Researcher: A leucine sits in the middle of the first strand of our target, Xanthomonas enterobactin synthase component D. How does the 82-residue minibinder meet it?

Target: MGLDVEHWINADQAGQICRLIASQAELELLVALPPERALTLLFSAKEALFKALYPSTRRFMEFSAARLVDANDKELSLQLSEHWSPDWMRGTVVPVRFLLQEAYVSAAALARRTPVAL

Starting binder: MTKEEIKEIAKPFGYDIDEDTVVELFPNGSFLVISEKKGAGGFAADFTAEDVKEYIKEAKKIKLPVAKPLIKMLELILEELE

Predicted starting complex, target first:
């Protein structure tokens, strides 16, 4: 499990880093939020995921190494877009629980190894 | 795990370990990093209900405002595990 708590970013900060953190397709899943808040949430969710997998990967991953594939009111689904480690292969989906608060966004990546079905 | 290893793991995530930063290390190798300026983070090796209870217990000792949303998140996760 990885945990992350972030301060909200403003629109200028969001514009500067948007392309490093997110694709247009990912942001389209978060259209219910103002763009700067959607970006802060996705940043926090990806940071939580990287922390959850760090014990296995032992490396800092680029934000493009995960993509948002589903979202609801409490949870994001992040898919690994590349091979991270023998235990965390491309296509694995990790649920990330989130909370939106006045001063902070928080995320918890509920990483668990999925057994290989044969 | 050593304090030097924790600093090396946390630094790429933007956590500078200074006098205003709280680090809580757990017997299972998990740790929390809490800094009001940088935000908070957790590197949890395991997250059984008992593990999450220990994370909450130690996080509640921290007086920084950013610990409150961290505790709230952990409490929600605990509800789902019980």
């Amino acid at each position: 499990m990885g945990l992350d708590v972030e301060h909200w970013i403003n629109a200028d900060q969001a514009g500067q880093i948007c392309r490093l953190i997110a694709s247009q397709a990912e942001l389209e899943l978060l259209v219910a939020l103002p763009p700067e808040r959607a970006l802060t949430l996705l940043f926090s969710a990806k940071e939580a995921l990287f922390k959850a997998l760090y014990p296995s990967t032992r490396r800092f991953m680029e934000f493009s190494a995960a993509r948002l594939v589903d979202a609801n009111d409490k949870e994001l689904s992040l898919q690994l877009s590349e091979h991270w480690s023998p235990d965390w292969m491309r296509g694995t989906v990790v649920p990330v629980r989130f909370l939106l608060q006045e001063a902070y966004v928080s995320a918890a990546a509920l990483a668990r190894r999925t057994p290989v079905a044969l | 795990m050593t304090k030097e290893e924790i600093k090396e793991i946390a630094k790429p995530f933007g956590y500078d370990i200074d006098e205003d930063t709280v680090v809580e290390l757990f017997p299972n190798g998990s740790f929390l990093v809490i800094s009001e300026k940088k935000g908070a983070g957790g590197f949890a090796a395991d997250f059984t209900a008992e593990d999450v209870k220990e994370y909450i217990k130690e996080a509640k000792k921290i007086k920084l405002p950013v610990a409150k949303p961290l505790i709230k998140m952990l409490e929600l996760i605990l509800e789902e595990l019980e």

Modeller: All structures and binding effects here are predictions, and none of these binders has been made or assayed. That leucine is target L3. Binder A40, G42 and A44 pair backbone to backbone with target V5, L3 and M1, extending the sheet. The binder's third helix covers those side chains and neighbouring strands, while its first helix meets target F50, K51 and Y54.

Researcher: Call the best design so far the parent. What does P12G/G42I do?

Modeller: It is predicted to improve binding and becomes the parent. Binder I42 keeps the backbone hydrogen bond to target L3 and adds side-chain contact, while G12 largely lets go of target F60. A hydrophobic, strand-favouring residue in place of flexible glycine plausibly helps, though neither substitution is isolated.

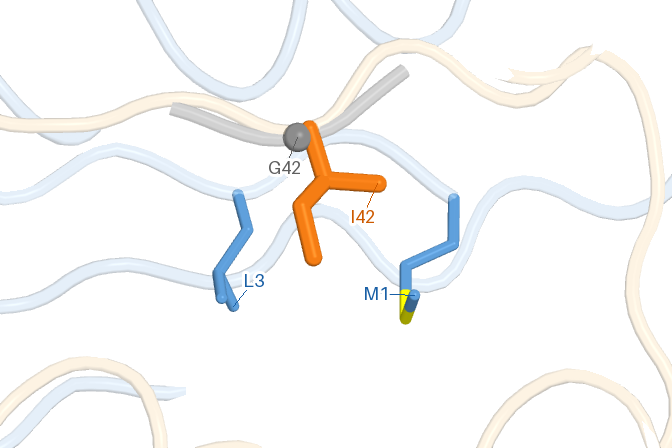
G42I beside target M1 and L3, with the old side chain gray, the new one orange and target residues blue. Here and below, any dashes link polar atoms that lie close in one sampled model; the text goes by what most predictions agree on, which may be fewer bonds.

Researcher: What about E36I/A44L?

Modeller: Predicted binding is greatly reduced. Binder E36 hydrogen-bonds to target H7 and Y104, whereas isoleucine only grazes H7. Binder L44 retains the backbone bond to target M1. The lost polar anchor may explain the drop, although extra bulk at 44 could contribute.

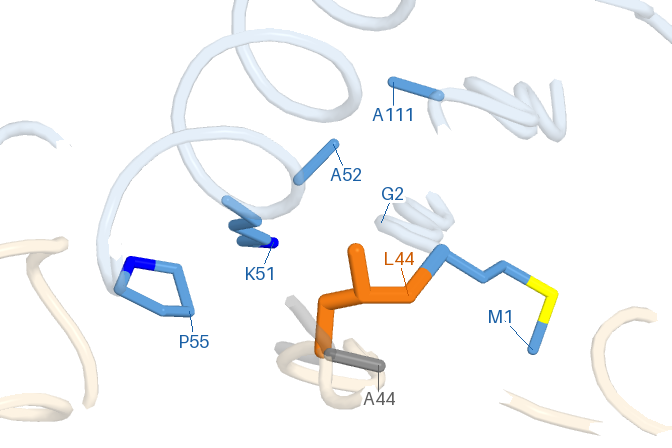
A44L among target M1, G2, K51 and P55.

Researcher: And P65M/I77M, in the third helix?

Modeller: Predicted binding is essentially unchanged, so the parent stays. Binder position 65 remains marginal to target Y104. M77 keeps isoleucine's contacts with target M1, A108 and L110 and reaches R97, but binder E36 loses its bond to Y104. Gains and losses may cancel.

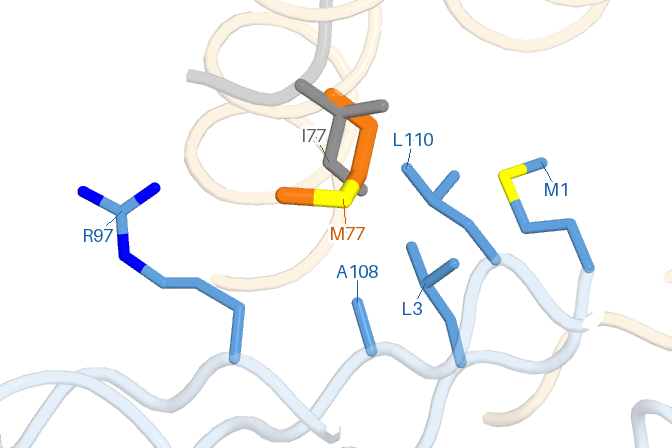
I77M with target M1, R97, A108 and L110.

Researcher: How does F13L/L70M fare?

Modeller: This variant is predicted to impair binding. Binder F13 lies against target F50, K51, Y54 and F60, and leucine gives up K51 and Y54. At binder 70, methionine holds target L3 but loses V5. Both replacements are hydrophobic, which suggests that shape matters too.

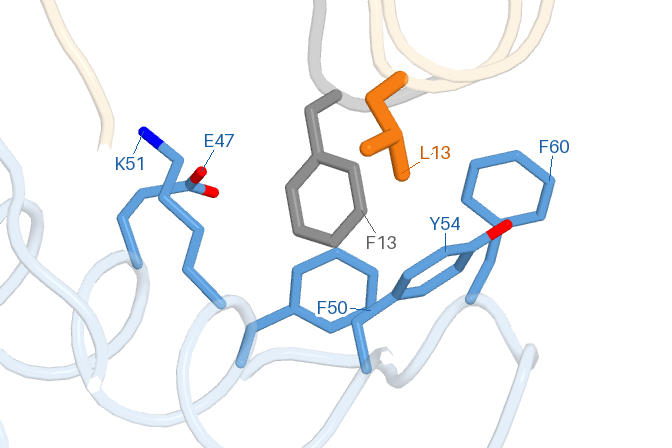
F13L facing target F50, K51, Y54 and F60.

Researcher: What happens with M1W/E80D, at the binder's ends?

Modeller: Predicted binding is reduced. Tryptophan rests against target R58, which the binder's methionine only brushes, and D80 preserves the salt bridge to target R97. These contacts don't explain the decline.

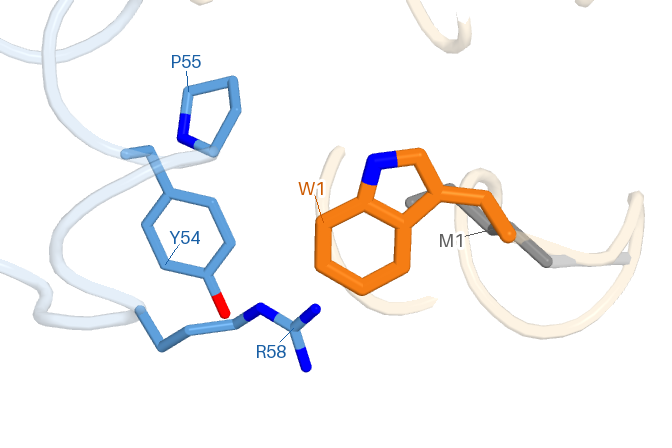
Binder M1W near target Y54, P55 and R58.

Researcher: And L70W/M73T?

Modeller: It is predicted to impair binding severely. Binder M73 spreads across target L3, R97 to L99, and S106 to A108. Threonine keeps only L3 and a hydrogen bond to S106, probably poor compensation for uncovering that surface. Binder W70 still meets target L3 and V5, though its bulk may also cost something.

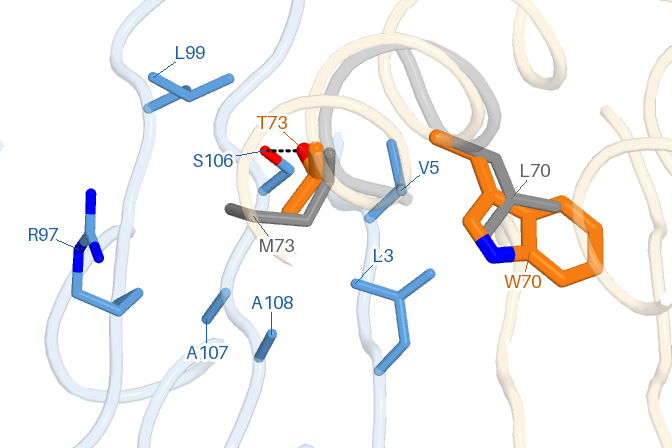
L70W/M73T over target L3, V5, L99 and S106.

Researcher: What does I42L/F43L do on the pairing strand?

Modeller: Predicted binding is improved, making this the parent. Binder L42 keeps the backbone bond to target L3 but loses the side-chain contact. L43 touches target Y54 as well as K51, phenylalanine's existing partner. Binder A44, A45 and I77 gain target M1, P55 and L3 respectively, although I77 leaves A108. Together the leucines may seat the strand better against the target helix.

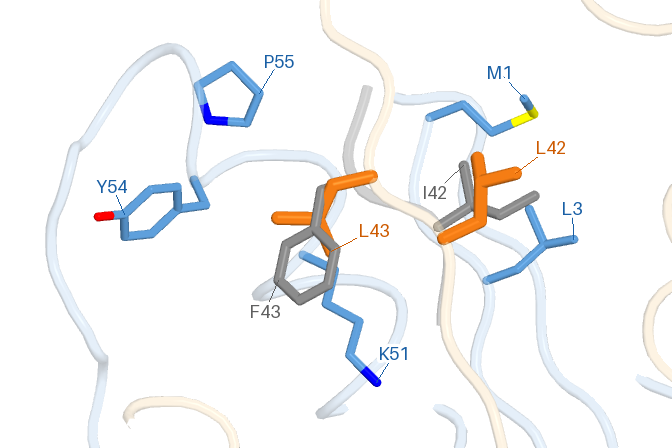
I42L/F43L with target L3, K51, Y54 and P55.

Researcher: How about K38R/A45D?

Modeller: Predicted binding stays about level, and neither substitution is kept. Binder 38 only skims target V5 and E6 with either side chain, and D45 meets target P55 as alanine does.

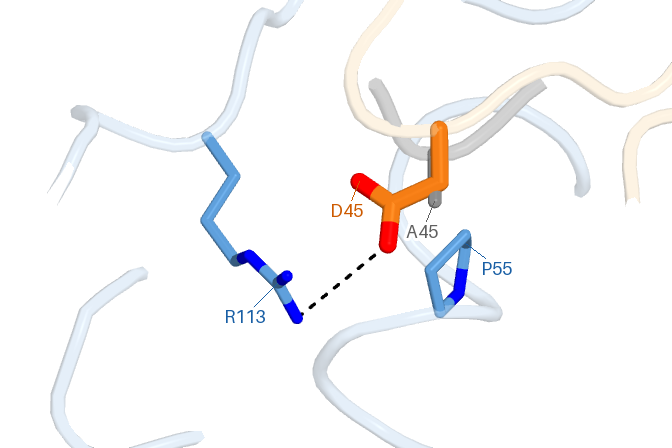
A45D near target P55 and R113.

Researcher: What of G39A/I77M?

Modeller: Predicted binding is sharply reduced. Binder A39 presses against target V5 and E6, where glycine only grazes V5. M77 trades target L3 for R97 and A108, and binder E80 comes near a like charge. Since I77M is tolerated in an earlier variant, I suspect the added methyl at 39, although the backgrounds differ.

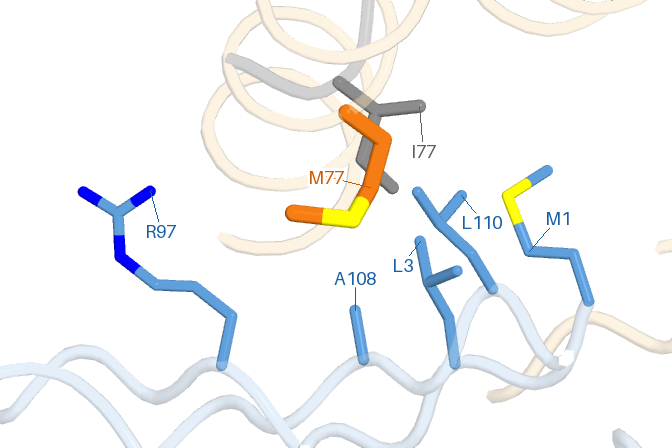
I77M among target M1, L3, R97, A108 and L110.

Researcher: And L42E/F47Y?

Modeller: This pair is predicted to impair binding greatly. Binder E42 retains the backbone bond to target L3, and Y47 keeps target M1 while adding R112. No lost contact explains it, but placing a carboxylate beside hydrophobic L3 could carry a desolvation cost.

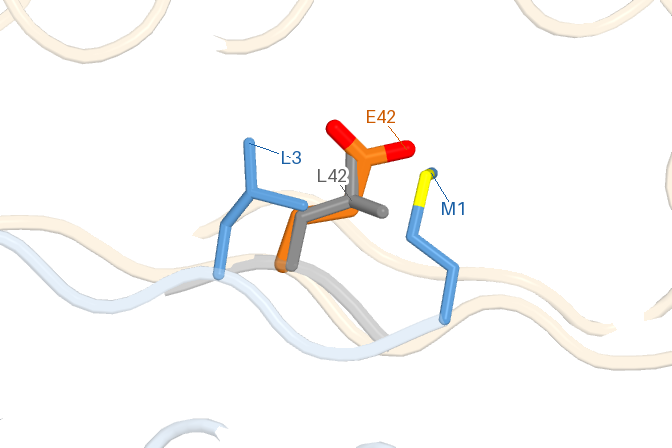
L42E beside target M1 and L3.

Researcher: What about F47Y/M73I?

Modeller: Predicted binding hardly changes, so the parent stands. Binder Y47 now extends beyond target M1 to L110, A111 and R112, hydrogen-bonding to R112 and the L110 backbone. I73 loses target R97 and F98 but covers the rest of methionine's patch. These effects may offset each other. Tolerance of tyrosine here also points toward L42E as the previous variant's problem.

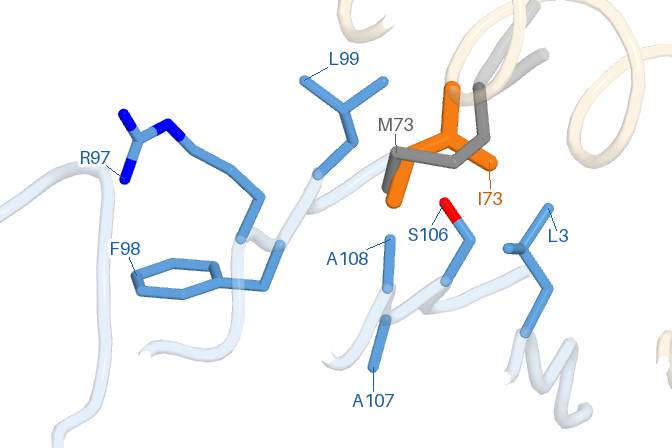
M73I over target L3, R97 to L99, and S106 to A108.

Researcher: How does E24V/A45D compare?

Modeller: Predicted binding is about the same, and nothing carries forward. Binder 24 has no persistent contact with the target before or after, and D45 again preserves contact with target P55. Aspartate at 45 seems acceptable without offering an advantage.

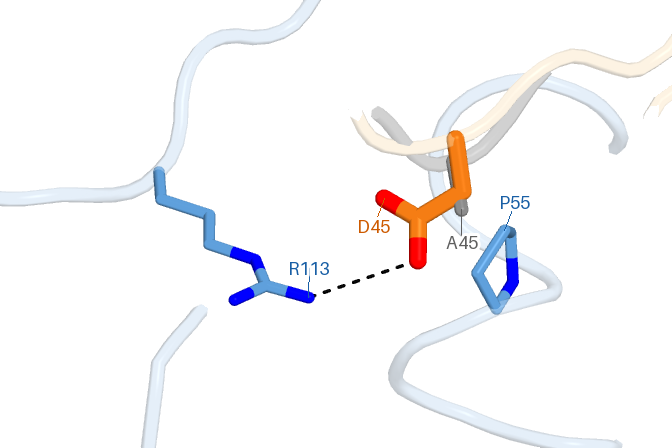
A45D alongside target P55 and R113.

Researcher: And M1L/I77G?

Modeller: It is predicted to impair binding. Glycine removes binder 77's contacts with target M1, L3 and L110, while binder M73 and L76 lose target F98 and L99 respectively. The binder's first residue forfeits only a glancing contact with target R58. I77G seems the likelier cause, since glycine removes hydrophobic surface and tends to destabilize helices.

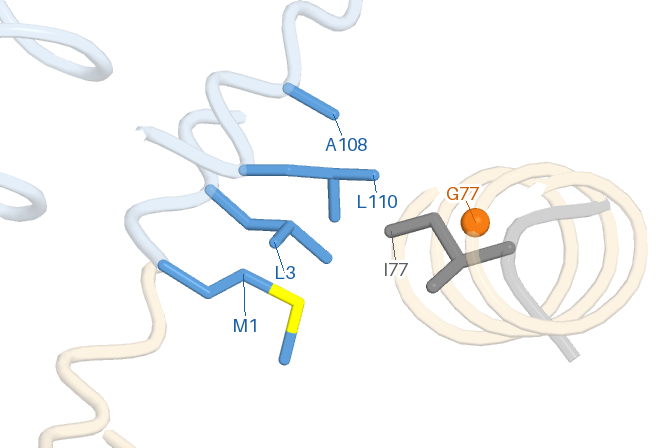
I77G opposite target M1, L3, A108 and L110.

Researcher: What comes of E36D/G39A?

Modeller: Predicted binding is much reduced. Aspartate keeps the charge at binder 36 but loses the bonds to target H7 and Y104, presumably because it is shorter. Binder A39 only brushes target V5 and E6 here, yet it appears in another strongly impaired variant, so either substitution could be responsible.

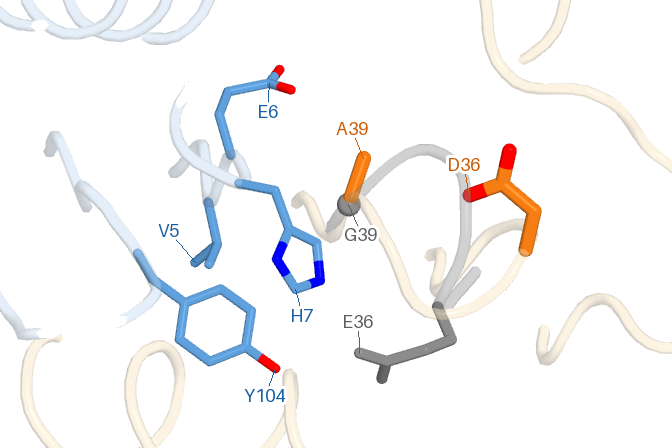
E36D/G39A with target V5, E6, H7 and Y104.

Researcher: What about A40N/P69Q?

Modeller: This variant is predicted to impair binding markedly. Binder N40 still touches target V5 but loses their backbone pairing, gaining a backbone hydrogen bond with target K51 instead. Binder Q69 keeps target Y104 but exchanges V5 for Q101. Larger polar residues seem ill suited to the close, nonpolar fit around V5.

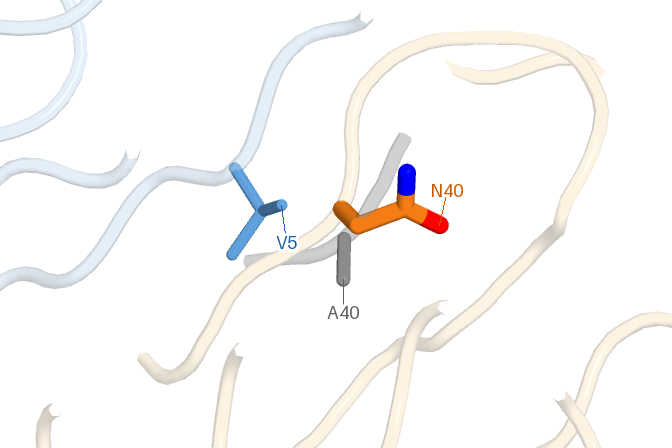
A40N beside target V5.

Researcher: And P65W/M73Y?

Modeller: Predicted binding is strongly reduced. Binder Y73 hydrogen-bonds to the backbone of target R97 and F98 but abandons L3 and L99. W65 stays peripheral to target Y104, and binder E36 loses its bond there. As with threonine at 73, new hydrogen bonds may not repay lost hydrophobic coverage, though the tryptophan could share the blame.

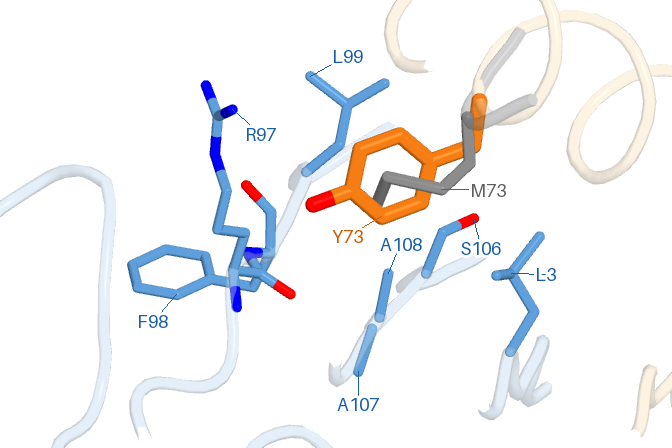
M73Y among target L3, R97, F98 and L99.

Researcher: What does G39V/A40F do?

Modeller: It is predicted to impair binding heavily. The strand pairing shifts: binder V39 replaces position 40 opposite target V5, and G41 replaces L42 opposite target L3. F40 meets target K51 instead, and binder E36 loses its bonds to target H7 and Y104. Bulk here appears incompatible with the original register.

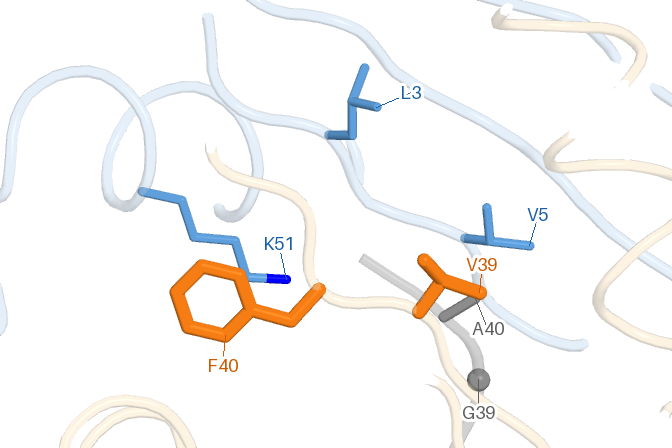
G39V/A40F near target L3, V5 and K51, with the old binder laid onto the new pose.

Researcher: How about K38R/E80Q?

Modeller: Predicted binding is effectively unchanged, leaving the parent in place. Binder R38 remains at the fringe of target V5 and E6. Q80 gives up the salt bridge to target R97, suggesting that this charge pair contributes little, as is common near solvent.

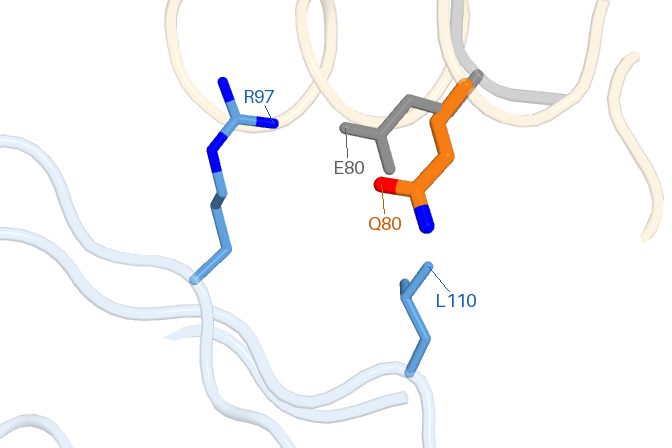
E80Q near target R97 and L110.

Researcher: And P69F/L74W?

Modeller: Predicted binding is reduced by a wide margin. Binder F69 retains target Y104 but swaps V5 for Q101, just as glutamine does. W74 adds target M1 to its L3 contact, while binder Y55 and I77 lose target M1 and L3 respectively. The large rings may displace neighbours that already fit well.

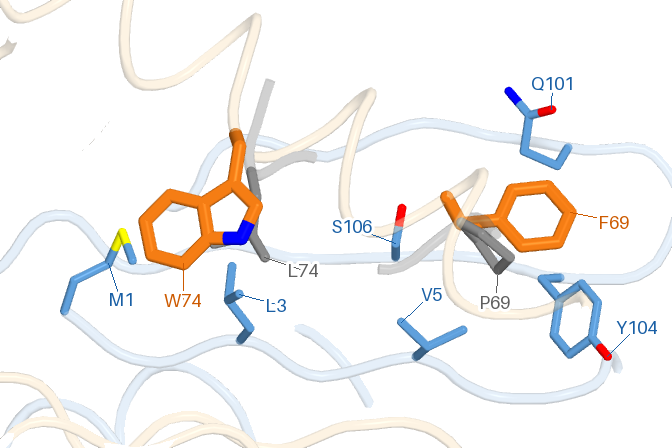
P69F/L74W with target M1, L3, V5, Q101 and Y104.

Researcher: Which design is best overall?

Modeller: The one carrying P12G/G42L/F43L relative to the start. Its predicted binding is improved, and its interface is modelled with confidence.

Final binder: MTKEEIKEIAKGFGYDIDEDTVVELFPNGSFLVISEKKGAGLLAADFTAEDVKEYIKEAKKIKLPVAKPLIKMLELILEELE

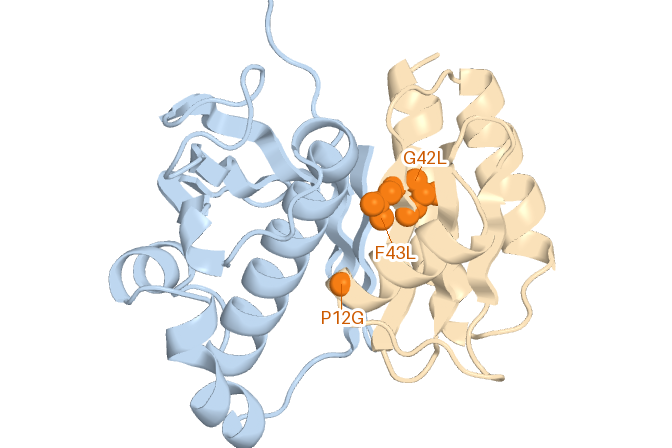
The final complex, with the target pale blue, the binder pale orange and side chains that differ from the start as orange spheres.

Researcher: So what does this target want from a binder?

Modeller: The predictions favor a strand paired in register, with binder 40, 42 and 44 bonded to target V5, L3 and M1. They favor small G39 and A40, leucines together at 42 and 43, and a glutamate at 36 long enough to reach target Y104.

Around that strand, they favor closely fitted nonpolar side chains: compact binder P69 at target V5, L70 and L74 over target L3, methionine or perhaps isoleucine at 73 across the sheet, and isoleucine or methionine at 77 by target M1 and L110. Aromatic binder F13 appears to suit the target helix. Binder 24, 38, 45 and 80 tolerate some change.

Variants that enlarge 39 or 40, charge 42, put large rings at 69, 70, 73 or 74, or strip hydrophobic surface from 73 or 77 all have reduced predicted binding. Because the substitutions come in pairs, these preferences for single positions remain inferences.